Mutations in a nanobody against a bacterial DUF2288 protein

The target was a bacterial DUF2288 domain-containing protein: MPTTQPLEDQDALERARINQETARLPWRELQRFFAQGRVIAVAPELDLVELALRCSRDEAQTIAADLEQGRLAPVSDDQARTWLETDAEVWAVVVKPWVLVQDRA

The starting nanobody, numbered sequentially along its chain, was: EVQLVESGGGLVQPGGSLTLSCAASGSISGIYRMAWYRQAPGKKRELVAGITAGGYIKYMDSVKGRFTISRDNAKNSVYLQMNSLRAEDTAVYYCAARTFLGMLPDYWGQGTLVTVSS

In silico complex, binder last:
């Protein structure tokens, strides 16, 4: 019956787009982004797609909390080296200008 | 280091229009959000409009339908088209950039004065 698009419906559409754009790929393919300082590590307890949605909506307060608690951080040199040496795969999604990555088995 | 330079301010009659421009220079590749803030005398600085690199836009309620923010990533510029201007829009307008996902802008322009008066 409803002909309007409430906020929940718009979030569902954006969530679906983000989910479709989220891919698992070798870490070695992200080296140019890492060299530019654009890759953000996401703690495994966070839902990557939901985080990307909050980032795409500029929901700064919740993002700041995750940063303060260490659940988001730029990928460190040590982590990047480990992932390269083990030929690791990560889940990745772009939220311009950043690439969010998550290490999940 | 990012430098922001605003232009386009001036004196305009109520109901008139102005376009503000802000050009970013320096180490600009990591700018996530560009925004316009304003500050009237004796008031707190407030967000007017913001636009992310991905094109997500927010406006303060009192300017919705009258102001339009746009961003040209190739020129590293952000614009604020202000229509149907009112006396309460009188303020110094500041361009701001945020280079990380967090809360606060980390770069500010010097400001451009907009005066709406008969």
């Amino acid at each position: 019956m409803p002909t309007t698009q409430p906020l929940e419906d718009q979030d569902a559409l954006e969530r679906a787009r983000i989910n479709q754009e989220t891919a698992r790929l070798p870490w070695r393919e992200l080296q140019r982004f890492f060299a530019q300082g654009r890759v953000i590590a996401v703690a495994p307890e966070l839902d990557l797609v939901e985080l990307a949605l909050r980032c795409s909506r500029d929901e700064a307060q919740t993002i700041a909390a995750d940063l303060e608690q260490g659940r988001l951080a730029p990928v460190s040199d040590d982590q990047a080296r480990t992932w390269l040496e083990t030929d690791a795969e990560v889940w990745a999604v772009v939220v311009k200008p950043w690439v969010l990555v998550q290490d999940r088995a | 280091e990012v430098q922001l330079v605003e232009s386009g301010g001036g004196l305009v009659q109520p109901g008139g229009s102005l376009t503000l421009s802000c050009a970013a220079s320096g180490s600009i590749s990591g700018i996530y959000r560009m925004a316009w803030y304003r500050q009237a005398p004796g008031k707190k600085r407030e967000l007017v409009a913001g636009i992310t690199a991905g094109g997500y836009i927010k406006y303060m309620d009192s300017v919705k339908g009258r102001f339009t923010i746009s961003r040209d990533n190739a020129k590293n510029s952000v614009y604020l088209q202000m229509n149907s201007l009112r006396a309460e829009d009188t303020a110094v307008y500041y361009c701001a950039a945020r280079t990380f996902l967090g809360m606060l802008p980390d770069y500010w322009g010097q400001g451009t004065l907009v005066t709406v008066s008969s």

All structures and binding outcomes here were computed, not measured.

The first round tried G30R in the binder's CDR1, and the model returned improved binding. Gly30 had only grazed the target's Arg38 and Pro97, whereas arginine also reached Gln36, Gly37 and Trp98, though just as lightly. Elsewhere, binder Thr99 gained a backbone hydrogen bond to target Trp98, so part of the benefit may have been indirect. This variant became the reference, the best design so far and the basis for the next mutation.

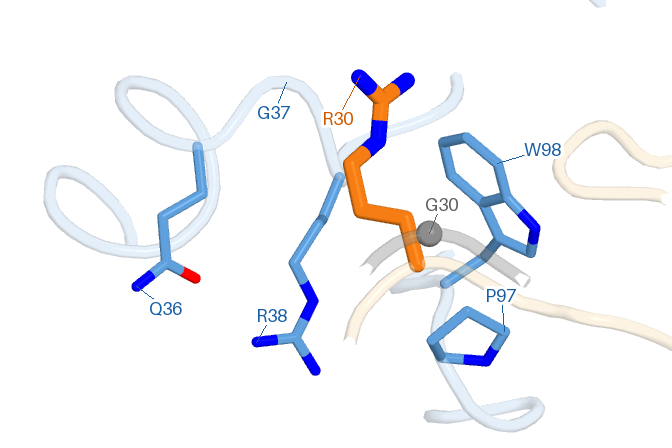
G30R, with the old side chain in gray, the new one in orange and target residues Gln36, Gly37, Arg38, Pro97 and Trp98 in blue. These views use one predicted model apiece and draw its polar contacts as dashes; some don't hold up in repeat predictions, and the text doesn't count them.

The R33G variant, also in CDR1, was predicted to lose affinity. Arg33 had formed a salt bridge with Asp58 in a target loop, and glycine made no lasting contact. Binder Lys58 picked up a salt bridge to that aspartate but gave up its hydrogen bond to the target's Arg57 backbone, apparently an inadequate exchange.

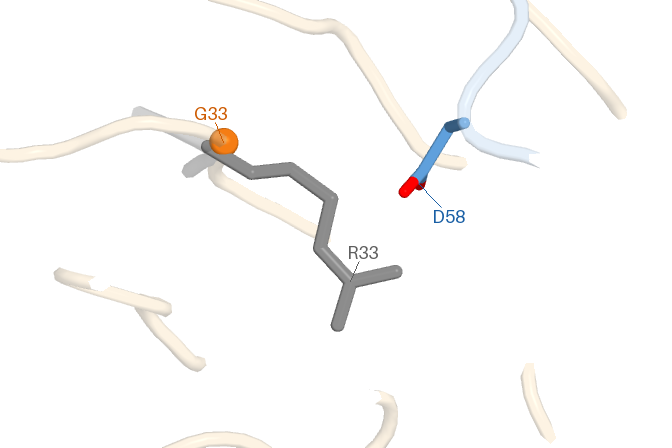
R33G beside target Asp58.

In the model, I31T made the binder far less sticky toward the target. Either side chain at this CDR1 position merely brushed target Pro97, so direct contacts did not explain the drop. Binder Thr99 lost its backbone hydrogen bond to target Trp98, hinting that isoleucine helped hold the binding loops in place.

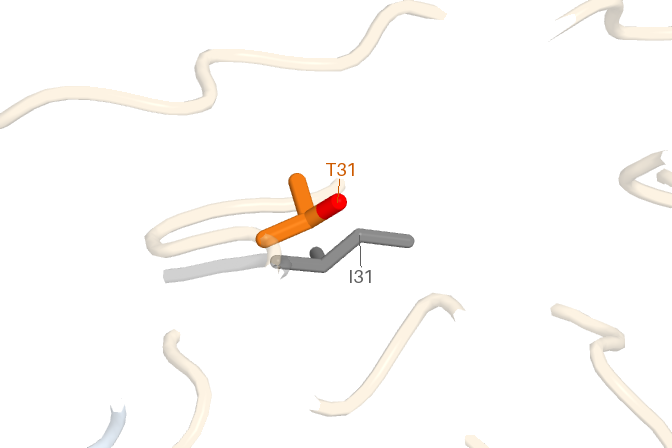
I31T, with no target residue near enough to be drawn.

For Y56R, in CDR2, the computed verdict was a much poorer binder. Tyr56 had rested against the target's helical Ser56 and Arg57, and the mutant could not be placed reliably. Replacing an aromatic ring with a positive charge beside a target arginine could plausibly have turned packing into repulsion.

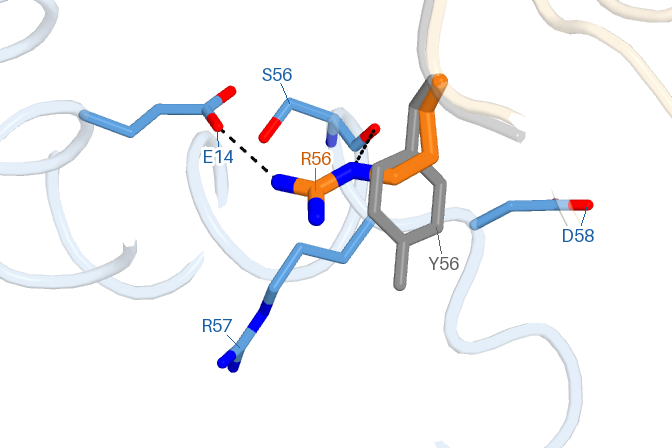
Y56R with target Glu14, Ser56, Arg57 and Asp58.

As far as predicted binding went, R98Y in CDR3 was strongly detrimental. Like Arg33, binder Arg98 had formed a salt bridge with target Asp58. There was no trustworthy pose to inspect, but a neutral tyrosine could not have supplied that charge pairing.

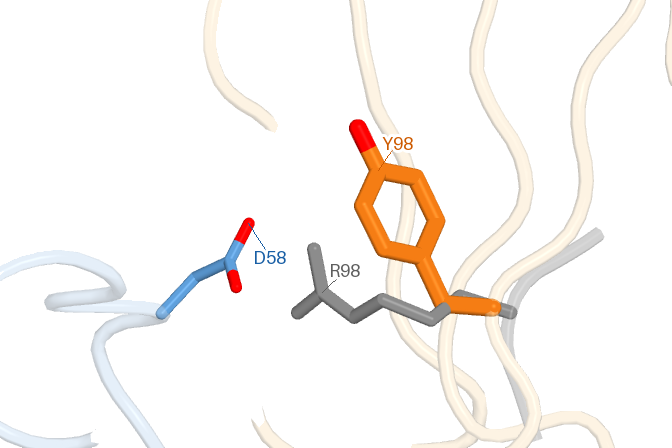
R98Y beside target Asp58.

With R98G, the model reported severely impaired binding, again without a dependable pose. Since a large ring and the absence of a side chain both fared badly, the likeliest cause was the missing salt bridge to target Asp58. The reference still carried G30R alone.

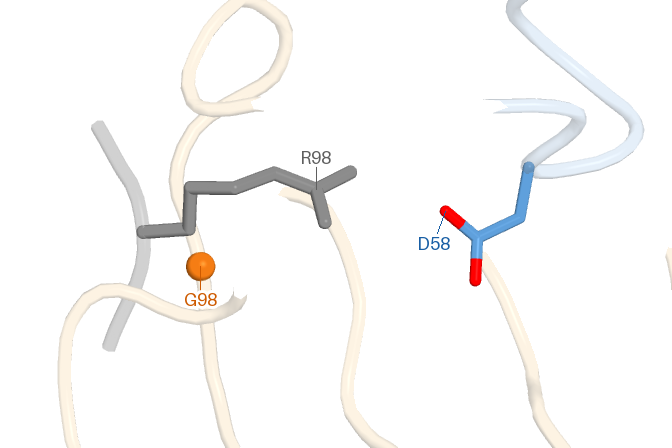
R98G beside target Asp58.

The L101W variant, in CDR3, was predicted to gain affinity. Leucine had lain against the target's Cys55 and Trp98. Tryptophan kept those contacts, extended to helical Ile63 and the strand residues Val95 and Leu100, and hydrogen-bonded to the Cys55 backbone. The indole seemed to fill this hydrophobic patch more fully while offering its NH as a donor. Binder Thr52 and Phe100 lost their packing against target Asp58 and Pro74, respectively, but L101W joined the reference.

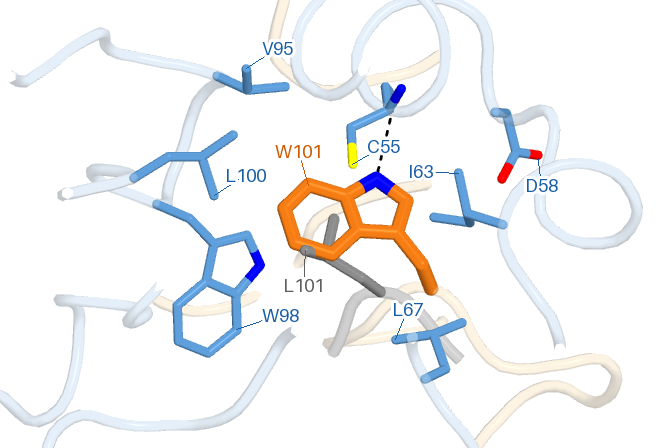
L101W among target Cys55, Asp58, Ile63, Leu67, Val95, Trp98 and Leu100.

Back in CDR1, Y32H left the modelled binder less sticky. Tyr32 had hydrogen-bonded to the target backbone at Cys55 and Asp58 and packed against Asp58, Pro97 and Trp98. The smaller, more polar histidine kept none of this and bonded to the target's Lys96 backbone instead. Binder Thr52 regained its packing against target Asp58, evidently too little to compensate.

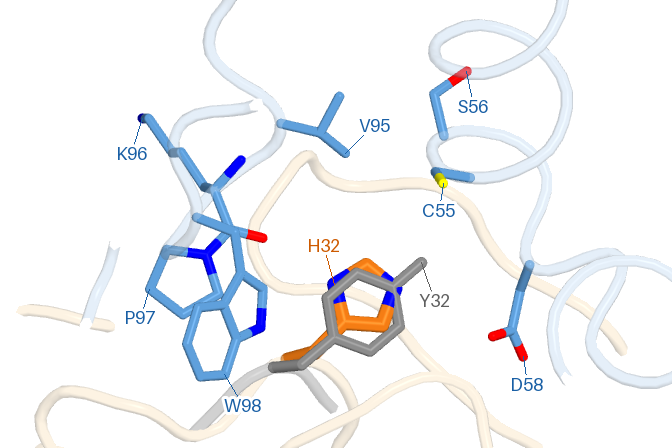
Y32H with target Cys55, Ser56, Asp58, Val95, Lys96, Pro97 and Trp98.

The next round tried Y32R, and the predicted verdict was an impaired binder. Arginine formed a salt bridge with target Asp58, bonded to the Cys55 and Lys96 backbones and leaned on Pro97, but did not pack against Trp98. Binder Trp101 also traded its contact with target Leu100 for one with Asp58. The new polar interactions apparently could not make up for lost hydrophobic packing.

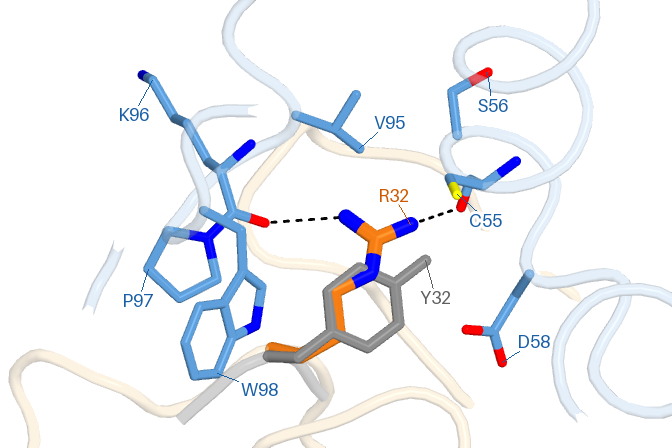
Y32R with target Cys55, Ser56, Asp58, Val95, Lys96, Pro97 and Trp98.

For computed binding, Y32F was beneficial. Phenylalanine retained the packing against target Asp58, Pro97 and Trp98 while giving up tyrosine's hydrogen bonds to the target backbone. The ring therefore looked like the useful part, and the hydroxyl may have cost more to strip of water than its bonds repaid. The reference now carried G30R, Y32F and L101W.

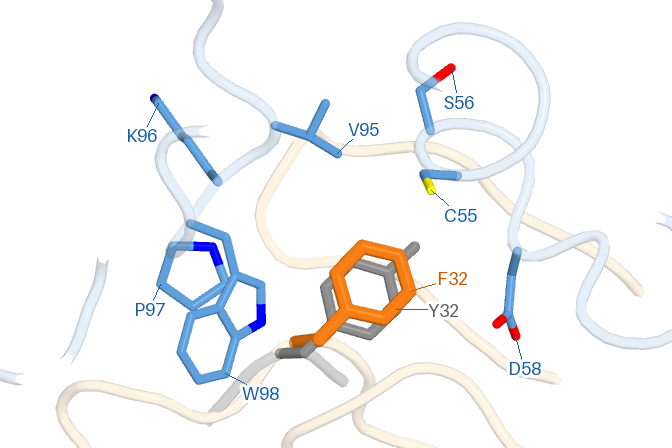
Y32F with target Cys55, Ser56, Asp58, Val95, Lys96, Pro97 and Trp98.

The model's answer for F32M was greatly impaired binding. Of the ring's target partners, methionine held only Pro97. Binder Arg30 also came away from target Arg38, and the hydrogen bonds from binder Thr99 and Trp101 to target Trp98 and Cys55, respectively, disappeared. A flexible chain probably could not brace its surroundings as the flat ring had.

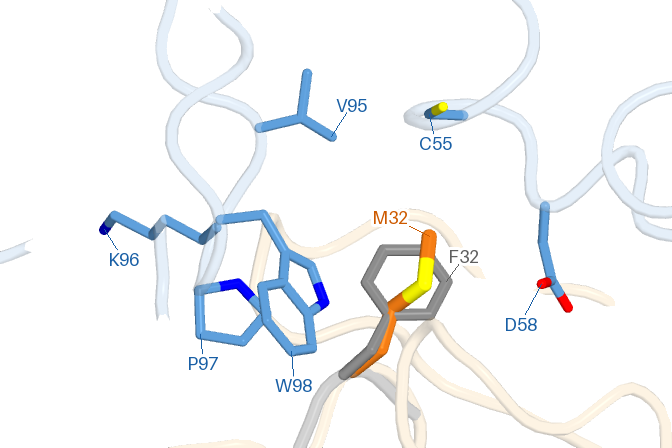
F32M with target Cys55, Asp58, Val95, Lys96, Pro97 and Trp98.

The K58D variant, in CDR2, was predicted to lose a great deal of affinity. Binder Lys58 had hydrogen-bonded to the target backbone at Arg57 and Asp58. The mutant's placement was uncertain, but a short carboxylate could not have donated those bonds and may have been repelled by target Asp58.

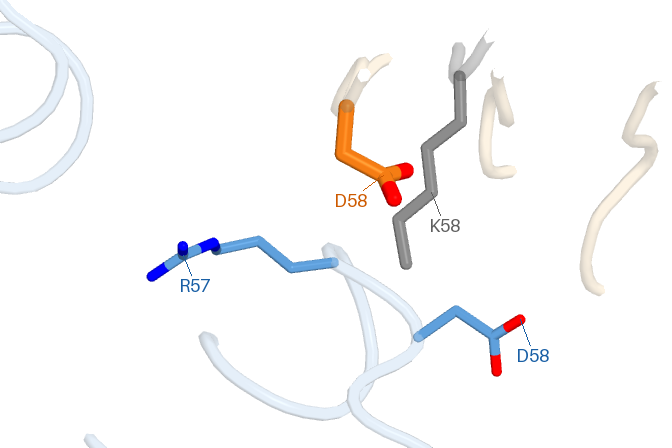
K58D beside target Arg57 and Asp58.

G54N, in the same loop, rendered the binder less sticky in the calculation. Glycine had scarcely reached target Lys96, while asparagine packed against Val95 and Lys96 and bonded to the Lys96 backbone. These added contacts did not explain the loss; perhaps the loop needed a backbone conformation that glycine adopts more easily.

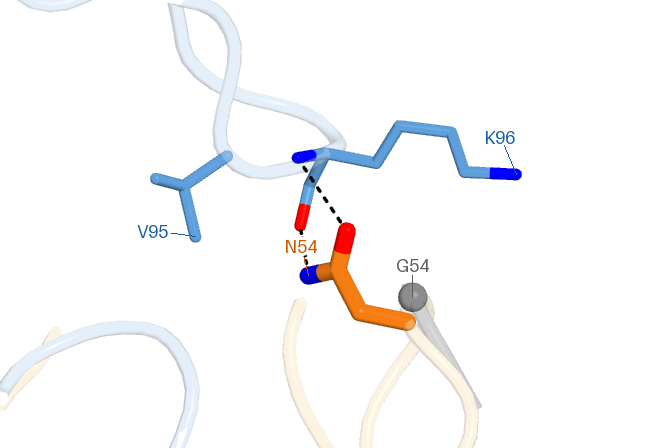
G54N beside target Val95 and Lys96.

For Y59T, the computed verdict was a roughly equivalent binder. Neither residue at this CDR2 position made sustained contact with the target, which was consistent with the indifference. The reference kept its tyrosine.

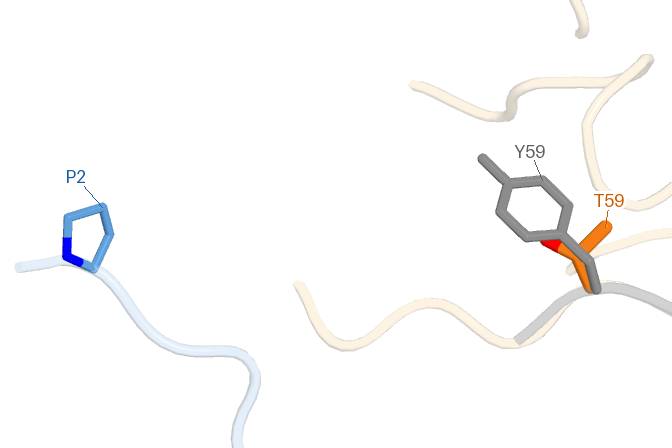
Y59T with target Pro2.

In terms of predicted binding, T52H in CDR2 was highly detrimental. Threonine had only skimmed target Ser56 and Asp58. Histidine pressed against Asp58, and binder Trp101 gained contact with target Ile40, but binder Lys58 lost its bond to the target's Asp58 backbone. The bulkier ring may have crowded the polar network around that aspartate.

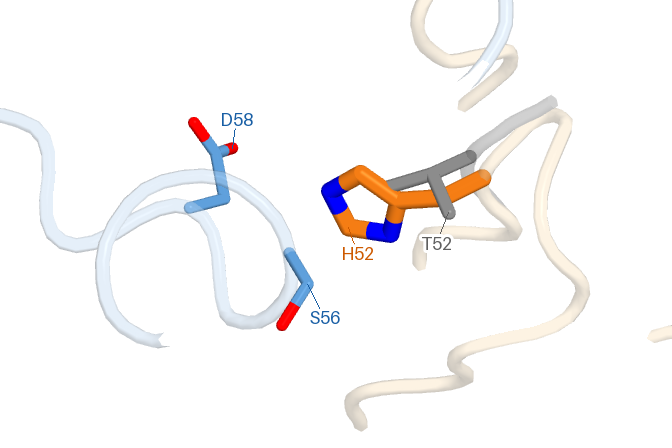
T52H beside target Ser56 and Asp58.

For F32I, the model gave sharply impaired binding. Isoleucine packed only against target Trp98. Binder Lys58 lost its bond to the target's Asp58 backbone, and binder Thr99 its bond to Trp98. Binder Arg30 swapped packing against target Arg38 for a bond to the Gln36 backbone, while binder Met103 gained contact with target Ala60. As with methionine, hydrophobicity without the ring's shape seemed insufficient.

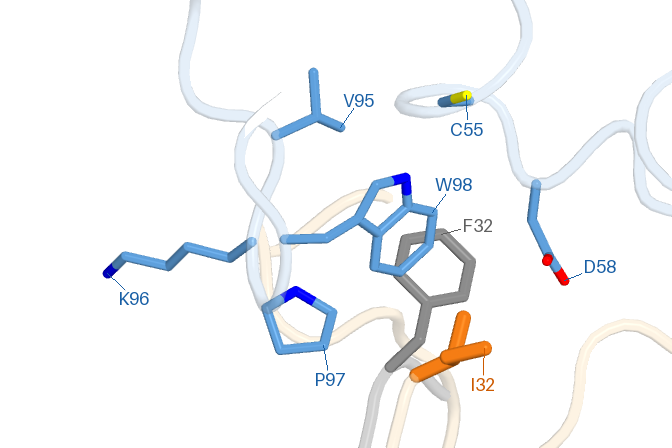
F32I with target Cys55, Asp58, Val95, Lys96, Pro97 and Trp98.

The K58R variant was computed to lose affinity. Arginine bonded to the target's Arg57 and Asp58 backbone just as lysine had, so the contacts offered no explanation. Possibly its broader guanidinium group fitted less comfortably than lysine's compact amine.

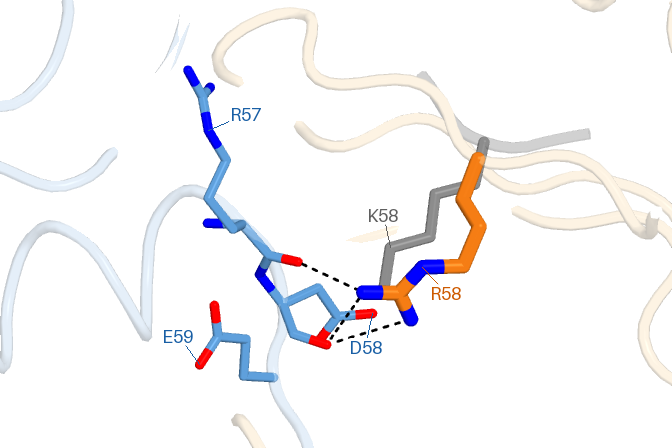
K58R with target Arg57, Asp58 and Glu59.

A53V, in CDR2, made the modelled binder much less sticky. Both residues sat against target Lys96, but with valine, binder Arg30 lost its packing against target Arg38 while binder Met103 gained contact with target Ala60. The branched side chain may have nudged the nanobody out of position, although these small shifts hardly accounted for so large a drop.

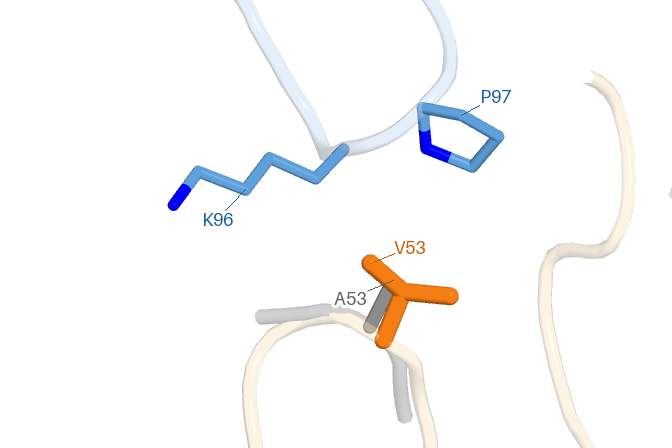
A53V beside target Lys96 and Pro97.

The best design overall carried G30R, Y32F and L101W, ranked far above the start in predicted binding, and had a confidently modelled interface. Its sequence was: EVQLVESGGGLVQPGGSLTLSCAASGSISRIFRMAWYRQAPGKKRELVAGITAGGYIKYMDSVKGRFTISRDNAKNSVYLQMNSLRAEDTAVYYCAARTFWGMLPDYWGQGTLVTVSS

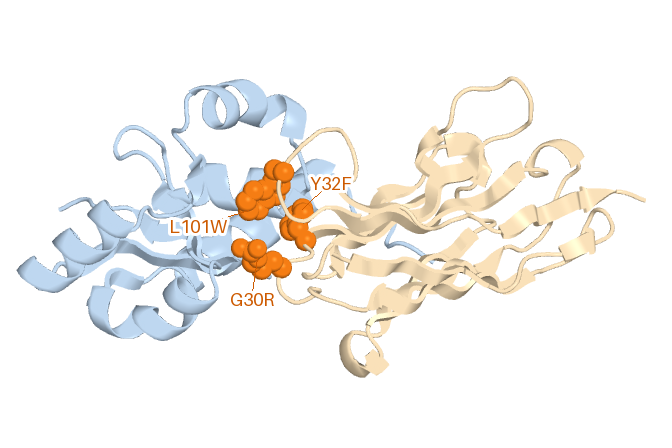
The whole final complex, with the target in pale blue, the binder in pale orange and the side chains that differ from the start as orange spheres.

Taken together, the predictions favored aromatic packing around target Trp98 and positive charge around target Asp58. The packing came from binder Phe32 against target Asp58, Pro97 and Trp98, binder Phe100 against target Ile40, Leu67 and Trp98, and binder Trp101, which spanned target Cys55, Ile63, Leu72, Val95, Trp98 and Leu100 and bonded to the Cys55 backbone. The charge came from the salt bridges of binder Arg33 and Arg98, with lysine preferred at binder position 58 for bonding to the adjacent target backbone. Arginine was favored at binder position 30, where in the final model it bonded to the target's Gly37 backbone and lay against Arg38 and Trp98. So was tyrosine at binder position 56, against target Arg57.

The predictions argued against removing those positive charges, putting arginine at binder position 56, or replacing the binder's Phe32 with a polar, charged or aliphatic residue. They also favored keeping binder Ile31 and leaving Thr52, Ala53 and Gly54 small, even where a larger side chain offered extra contacts.